The target is a ParB/Sulfiredoxin domain-containing protein from Chryseobacterium, and the binder is a nanobody.

Target sequence: MKKTSSIFKKNPEKHDYPAAKDYLELIYDEQKTAGIIKKLTEATTIYKKCKDVFRASELPLLPRENKYVQEDLQKIKKEIKISPILLVRGNNKLIIADGYHRMCASYHLNEDLELPCRLV

Starting nanobody: QVQLQESGGGLVQPGGSLRLSCAASGRSISDYVMSWFRQAPGKEREFVATALFSSSNTFYADSVQGRFTVSRDNAKNTVYLQMNSLKPEDTAVYYCAIIDLLGPSPGYDYWGQGTQVTVSS

Predicted structure:
Amino acid sequence: MKKTSSIFKKNPEKHDYPAAKDYLELIYDEQKTAGIIKKLTEATTIYKKCKDVFRASELPLLPRENKYVQEDLQKIKKEIKISPILLVRGNNKLIIADGYHRMCASYHLNEDLELPCRLV
Amino acid sequence: QVQLQESGGGLVQPGGSLRLSCAASGRSISDYVMSWFRQAPGKEREFVATALFSSSNTFYADSVQGRFTVSRDNAKNTVYLQMNSLKPEDTAVYYCAIIDLLGPSPGYDYWGQGTQVTVSS
Repeated sequence: MKKTSSIFKKNPEKHDYPAAKDYLELIYDEQKTAGIIKKLTEATTIYKKCKDVFRASELPLLPRENKYVQEDLQKIKKEIKISPILLVRGNNKLIIADGYHRMCASYHLNEDLELPCRLV
Repeated sequence: QVQLQESGGGLVQPGGSLRLSCAASGRSISDYVMSWFRQAPGKEREFVATALFSSSNTFYADSVQGRFTVSRDNAKNTVYLQMNSLKPEDTAVYYCAIIDLLGPSPGYDYWGQGTQVTVSS
């Protein structure tokens, strides 16, 4: 797990949860979303391979030129730690509730990197 | 642009050591992610080690962790791969790569020609 500890914060930031909530409410109702957010705040941080999370989520890799991917890459260059990824098990695929651009930035460094995640 | 030249490959017995070098020209390496990859015959190219933009952040494939060390010498515009406790499965052509993730235009990867490492009795 030391593979990315120099890049990522150990725990999510408080503002990551409202961002995740706003996204999840497009998928689930308010009550289910609140339960998911509560579980995410209580979950332990685990490590998952960046490429495996992409495969499970079926989301595309954004190109290096994407503005938000570039912002995360600049943080990594400046050694400003970025937040862990918030993941939710969906019915048929993994949902990235927060951290999609951080995943893309990490993939461009190396697809085999293991990222700190919370998964519920 | 950037030109890469690997050196230091060769034949070594199991348990031995080699030090690969990758000399870059054209641009300073301090702005790039520097990586080593390897490719054995009939196999896909696989990741070996990365030195991020700063020299303090390095990553290794599980298969080489604890045996290989990547480092930079920015004054010489060179990245190194120290390979210890070599095994026959380390036999491959080793490539140095520079990944331009932060350029003002779409980044492209530069690859060296490769250097052969053979670990055999």

The site on the target combines helical residues (Gln70, Leu73, Gln74, Ile76, Lys77, His108 and Leu109) with loop residues near the N-terminus and at Arg64, Glu79, Asn110 and Leu113. Numbering runs sequentially along each chain, without an antibody scheme. All structures and effects described here are computed, and none is confirmed by experiment. Each design makes swaps in the best design so far and is compared with it.

## Design 1: Asp109Glu

Asp109 in the binder's CDR3 forms a salt bridge with target Arg64. Lengthening it to glutamate is predicted to impair binding. Glu109 finds no stable partner, and although binder Ile99 now meets Arg64, binder Leu52 leaves target Leu109. The salt bridge probably depends on reach as well as charge. The starting nanobody is retained.

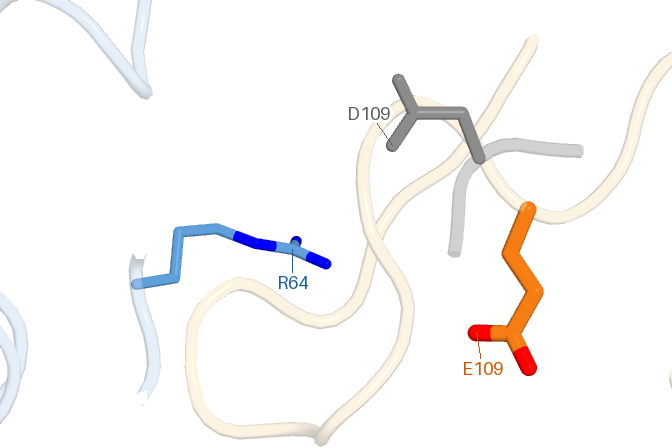
Asp109Glu beside target Arg64, with the old side chain in gray, the new one in orange and the target in blue. The close-ups each come from a single predicted structure, whose polar contacts are dashed; the discussion ignores those that don't recur across predictions.

## Design 2: Ser55Gly and Leu102Phe

Binder Ser55 in CDR2 has no stable contact, whereas Leu102 in CDR3 lies against target Leu73, Gln74 and Lys77. Together the swaps are predicted to improve binding, and both are carried forward. Gly55 remains unengaged, and Phe102 keeps the leucine's partners. The ring may cover the helix more fully, though a contribution from glycine's flexibility cannot be excluded.

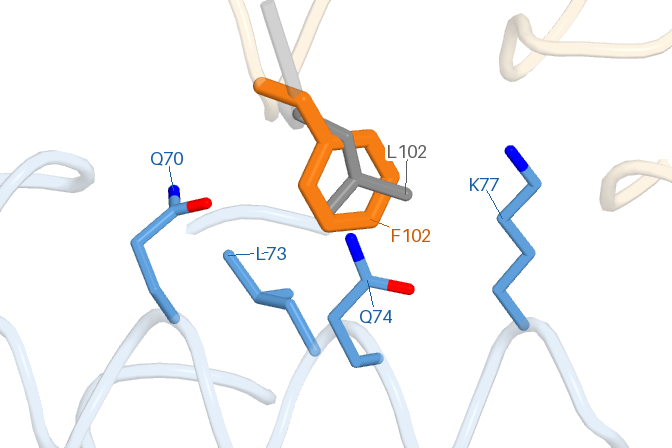
Leu102Phe with target Gln70, Leu73, Gln74 and Lys77.

## Design 3: Asp100Glu

Binder Asp100 is linked to target Arg64 by a backbone hydrogen bond. Glutamate leaves predicted binding about the same and is not kept. Glu100 only grazes Arg64, but binder Leu101 now rests against that arginine and binder Gly107 gains a backbone hydrogen bond to it, which may compensate.

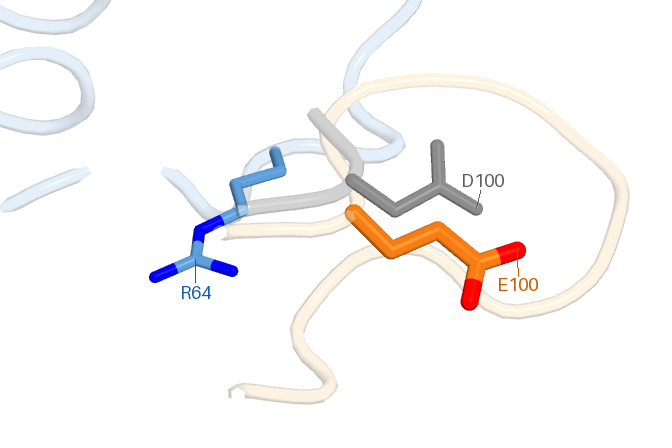
Asp100Glu and target Arg64.

## Design 4: Ser54Asp and Phe102Ser

Binder Ser54 hydrogen-bonds to target Glu79, and binder Phe102 covers target Leu73, Gln74 and Lys77. This pair of swaps is predicted to impair binding severely and is discarded. Asp54 puts a negative charge near Glu79, while Ser102 merely brushes target Gln70. Binder Leu101 also loses target His108, though binder Asp31 gains packing against Lys77. Repulsion and lost nonpolar surface could both contribute.

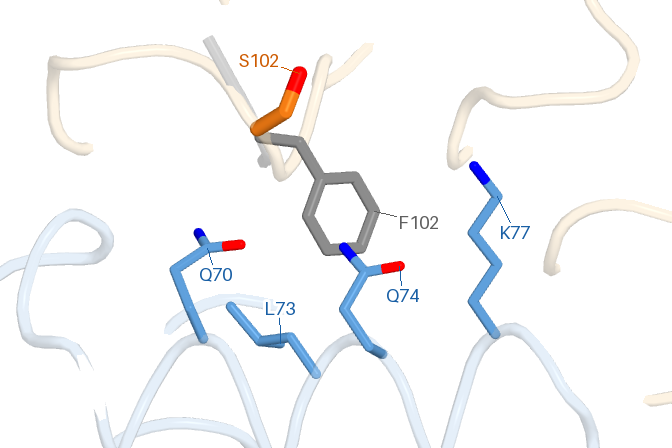
Phe102Ser with target Gln70, Leu73, Gln74 and Lys77.

## Design 5: Ser56Asp

Binder Ser56 makes only glancing contact with target Glu79. An aspartate here is predicted to impair binding, so serine stays. Asp56 lies close to Glu79, and the like charges probably repel. Elsewhere, binder Leu52 loses target Leu109, while binder Asp62 gains a hydrogen bond to the backbone of target Met1.

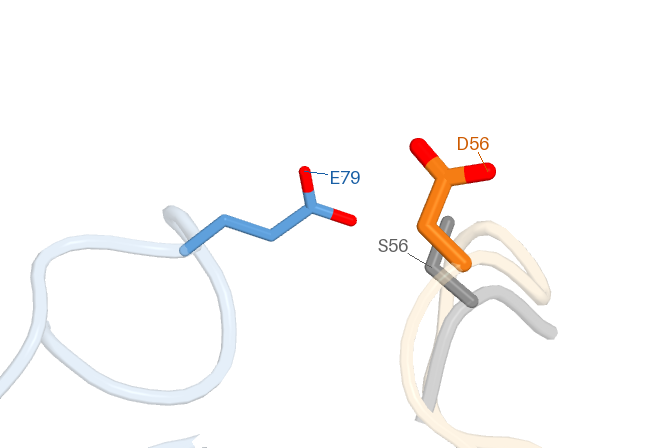
Ser56Asp and target Glu79.

## Design 6: Asp31Ser

In CDR1, binder Asp31 forms a salt bridge with target Lys77. Predicted binding is essentially unchanged with serine, and the swap is not adopted. Ser31 scarcely reaches the lysine. The bridge seems to add little, perhaps because water competes for both charges.

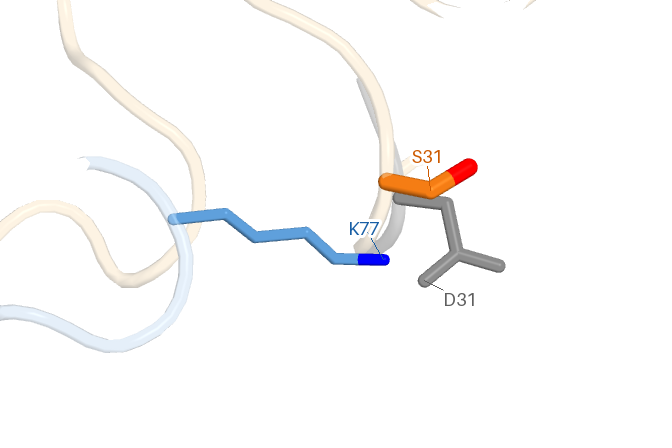
Asp31Ser and target Lys77.

## Design 7: Phe53Asp

Binder Phe53 in CDR2 rests against target Lys77. Replacing it with aspartate is predicted to impair binding greatly, and the swap is dropped. The model gives no reliable placement, so new contacts cannot be assigned. One possible reason is that the site favors a ring against the lysine's hydrocarbon stem over a partner for its charge.

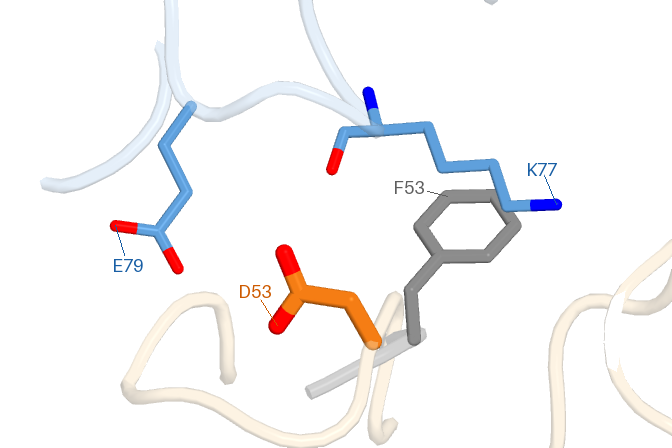
Phe53Asp with target Lys77 and Glu79.

## Design 8: Ser54Asn and Phe59His

Binder Ser54 hydrogen-bonds to target Glu79, while binder Phe59 sits against target Thr4, Ile7 and Leu113. The combination is predicted to impair binding sharply and is set aside. Asn54 preserves the hydrogen bond, whereas His59 keeps Leu113 but exchanges Thr4 and Ile7 for target Lys3. Poorer hydrophobic packing at position 59 is a plausible cause, although neither swap is tested alone.

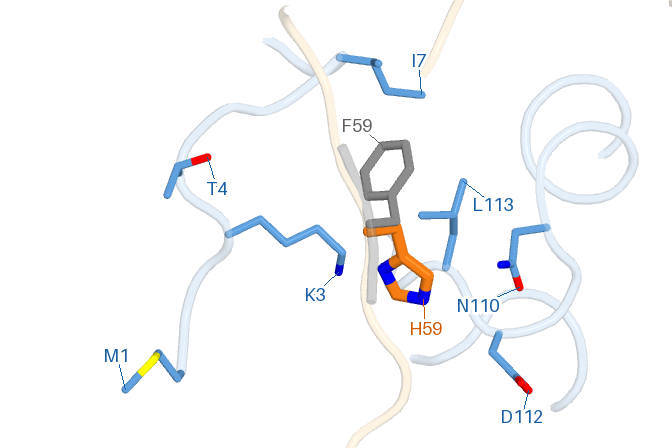
Phe59His among target residues including Lys3, Thr4, Ile7 and Leu113.

## Design 9: Leu101Gly

Binder Leu101 contacts target Leu73 and His108 and has a backbone hydrogen bond to target Gln70. Removing its side chain is predicted to impair binding severely, so leucine remains. Gly101 retains only the hydrogen bond. The loss probably reflects missing nonpolar packing, perhaps together with a looser CDR3.

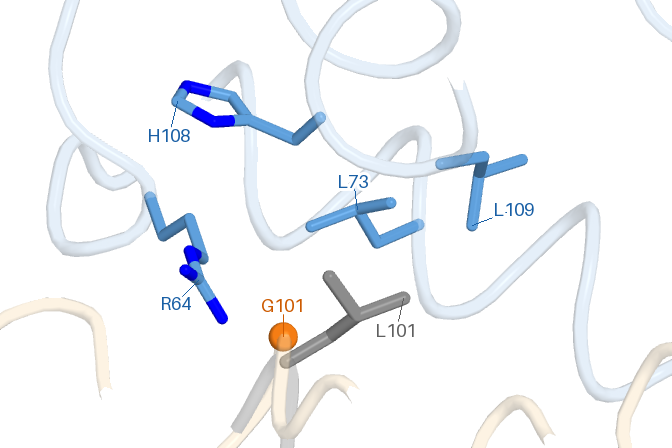
Leu101Gly with target Arg64, Leu73, His108 and Leu109.

## Design 10: Phe102Trp

Binder Phe102 lies across target Leu73, Gln74 and Lys77. Tryptophan makes little difference to predicted binding, and phenylalanine is retained. Trp102 keeps Gln74 and Lys77 while trading Leu73 for target Gln70, suggesting that either aromatic side chain can cover this face of the helix.

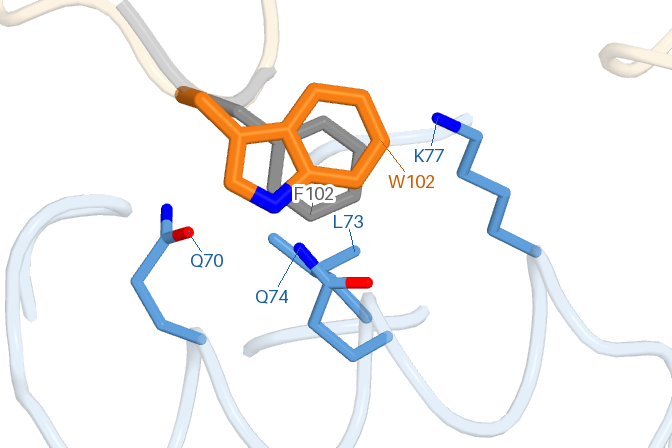
Phe102Trp with target Gln70, Leu73, Gln74 and Lys77.

## Design 11: Ser54Ala and Leu101Val

Binder Ser54 hydrogen-bonds to target Glu79, and binder Leu101 touches target Leu73 and His108, with a backbone hydrogen bond to Gln70. Binding is predicted to stay about level, and neither swap is kept. Ala54 has no lasting contact, and Val101 holds Gln70 and Leu73 but loses His108. Binder Thr50 gains a hydrogen bond to target Asn110, and binder Phe53 reaches target Leu109. These gains may offset the losses, or the lost contacts may matter little.

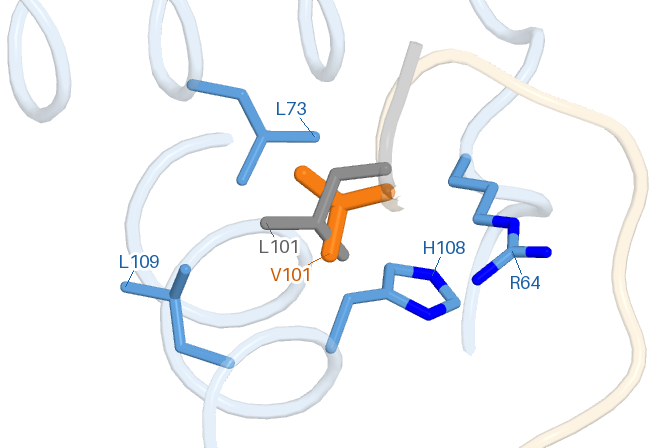
Leu101Val with target Arg64, Leu73, His108 and Leu109.

## Design 12: Phe53Trp

Binder Phe53 leans on target Lys77. The swap to tryptophan is predicted to improve binding, making this the best design so far. Trp53 spans target Ile76 as well as Lys77, and binder Phe102 adds contact with target Gln70. The broader ring probably buries more nonpolar surface, consistent with the poor result for aspartate here.

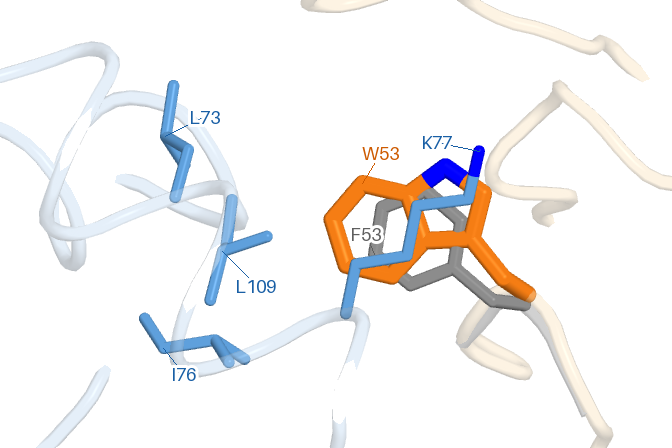
Phe53Trp with target Leu73, Ile76, Lys77 and Leu109.

## Design 13: Asn57Lys and Phe102Asn

Binder Asn57 hydrogen-bonds to target Ser6 and touches Ile7, while binder Phe102 covers target Gln70, Leu73, Gln74 and Lys77. These swaps are predicted to impair binding greatly and are discarded. Lys57 lies along Ser6 and Ile7 and forms a salt bridge with target Glu79, but Asn102 only skims Gln70 and Gln74. Binder Ser56, Gln65 and Leu101 gain contacts with target Glu79, Met1 and Arg64, respectively. Loss of the ring may outweigh these additions, echoing design 4, though Lys57 could share responsibility.

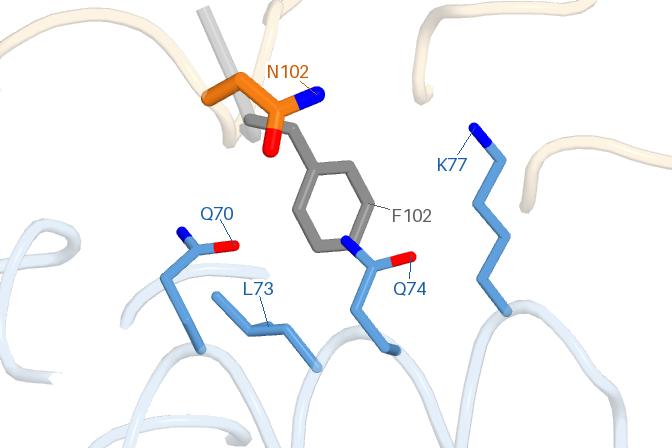
Phe102Asn with target Gln70, Leu73, Gln74 and Lys77.

## Design 14: Leu101Trp

Binder Leu101 nestles against target Leu73 and His108, with a backbone hydrogen bond to Gln70. Enlarging it to tryptophan is predicted to impair binding, so the swap is rejected. Trp101 keeps the hydrogen bond and His108 but leaves Leu73 for target Arg64 and Leu109. Binder Phe59 shifts from target Thr4 to Asn110, and binder Ser56 gains a hydrogen bond to target Glu79. Contact with Leu73 may be what matters, since leucine and valine make it while glycine and tryptophan do not.

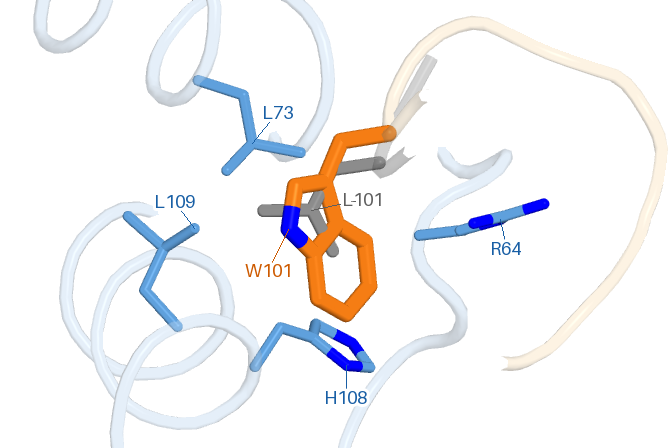
Leu101Trp with target Arg64, Leu73, His108 and Leu109.

## Design 15: Val33Leu

Binder Val33 in CDR1 has no persistent contact with the target. With leucine, predicted binding is much the same, and valine stays. Leu33 reaches target Leu109, but this extra contact apparently brings little net benefit.

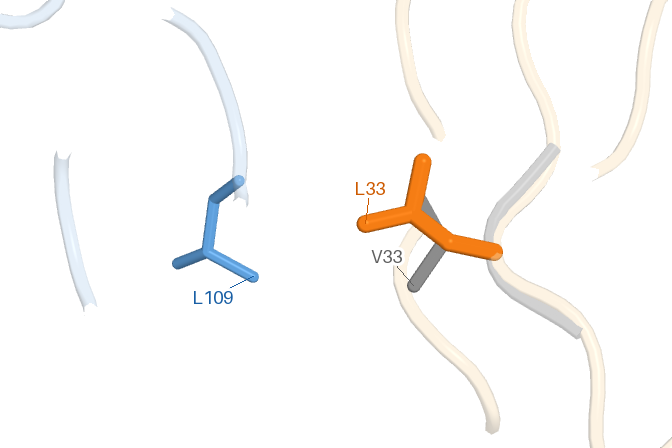
Val33Leu and target Leu109.

## The final design and the target's preferences

The best design overall is design 12, which carries Phe53Trp, Ser55Gly and Leu102Phe. Together these swaps are predicted to improve binding greatly over the starting nanobody, with moderate confidence in the modelled interface.

Final nanobody: QVQLQESGGGLVQPGGSLRLSCAASGRSISDYVMSWFRQAPGKEREFVATALWSGSNTFYADSVQGRFTVSRDNAKNTVYLQMNSLKPEDTAVYYCAIIDLFGPSPGYDYWGQGTQVTVSS

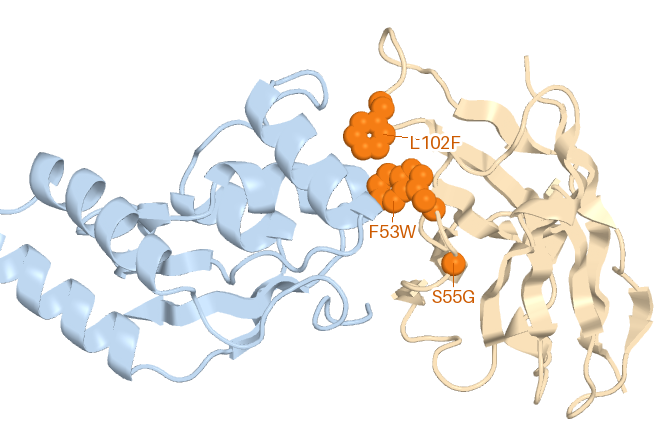
The final complex, with the target in pale blue, the binder in pale orange and side chains that differ from the start as orange spheres.

The predictions favor nonpolar coverage of the target helix from Gln70 to Lys77. On the binder, this means a large aromatic residue at position 53, with tryptophan the best tried, a medium-sized aliphatic residue at 101, and phenylalanine or tryptophan at 102. They also favor keeping binder Asp109 paired with target Arg64 and, on the less direct evidence of a paired swap, binder Phe59 against target Thr4, Ile7 and Leu113. Binder positions 31, 33 and 100 tolerate the swaps tried.

The predictions argue against aspartate at binder positions 53 and 56, glycine or tryptophan at 101, and glutamate at 109. Paired swaps further suggest avoiding small polar residues at 102 and a negative charge at 54, next to target Glu79.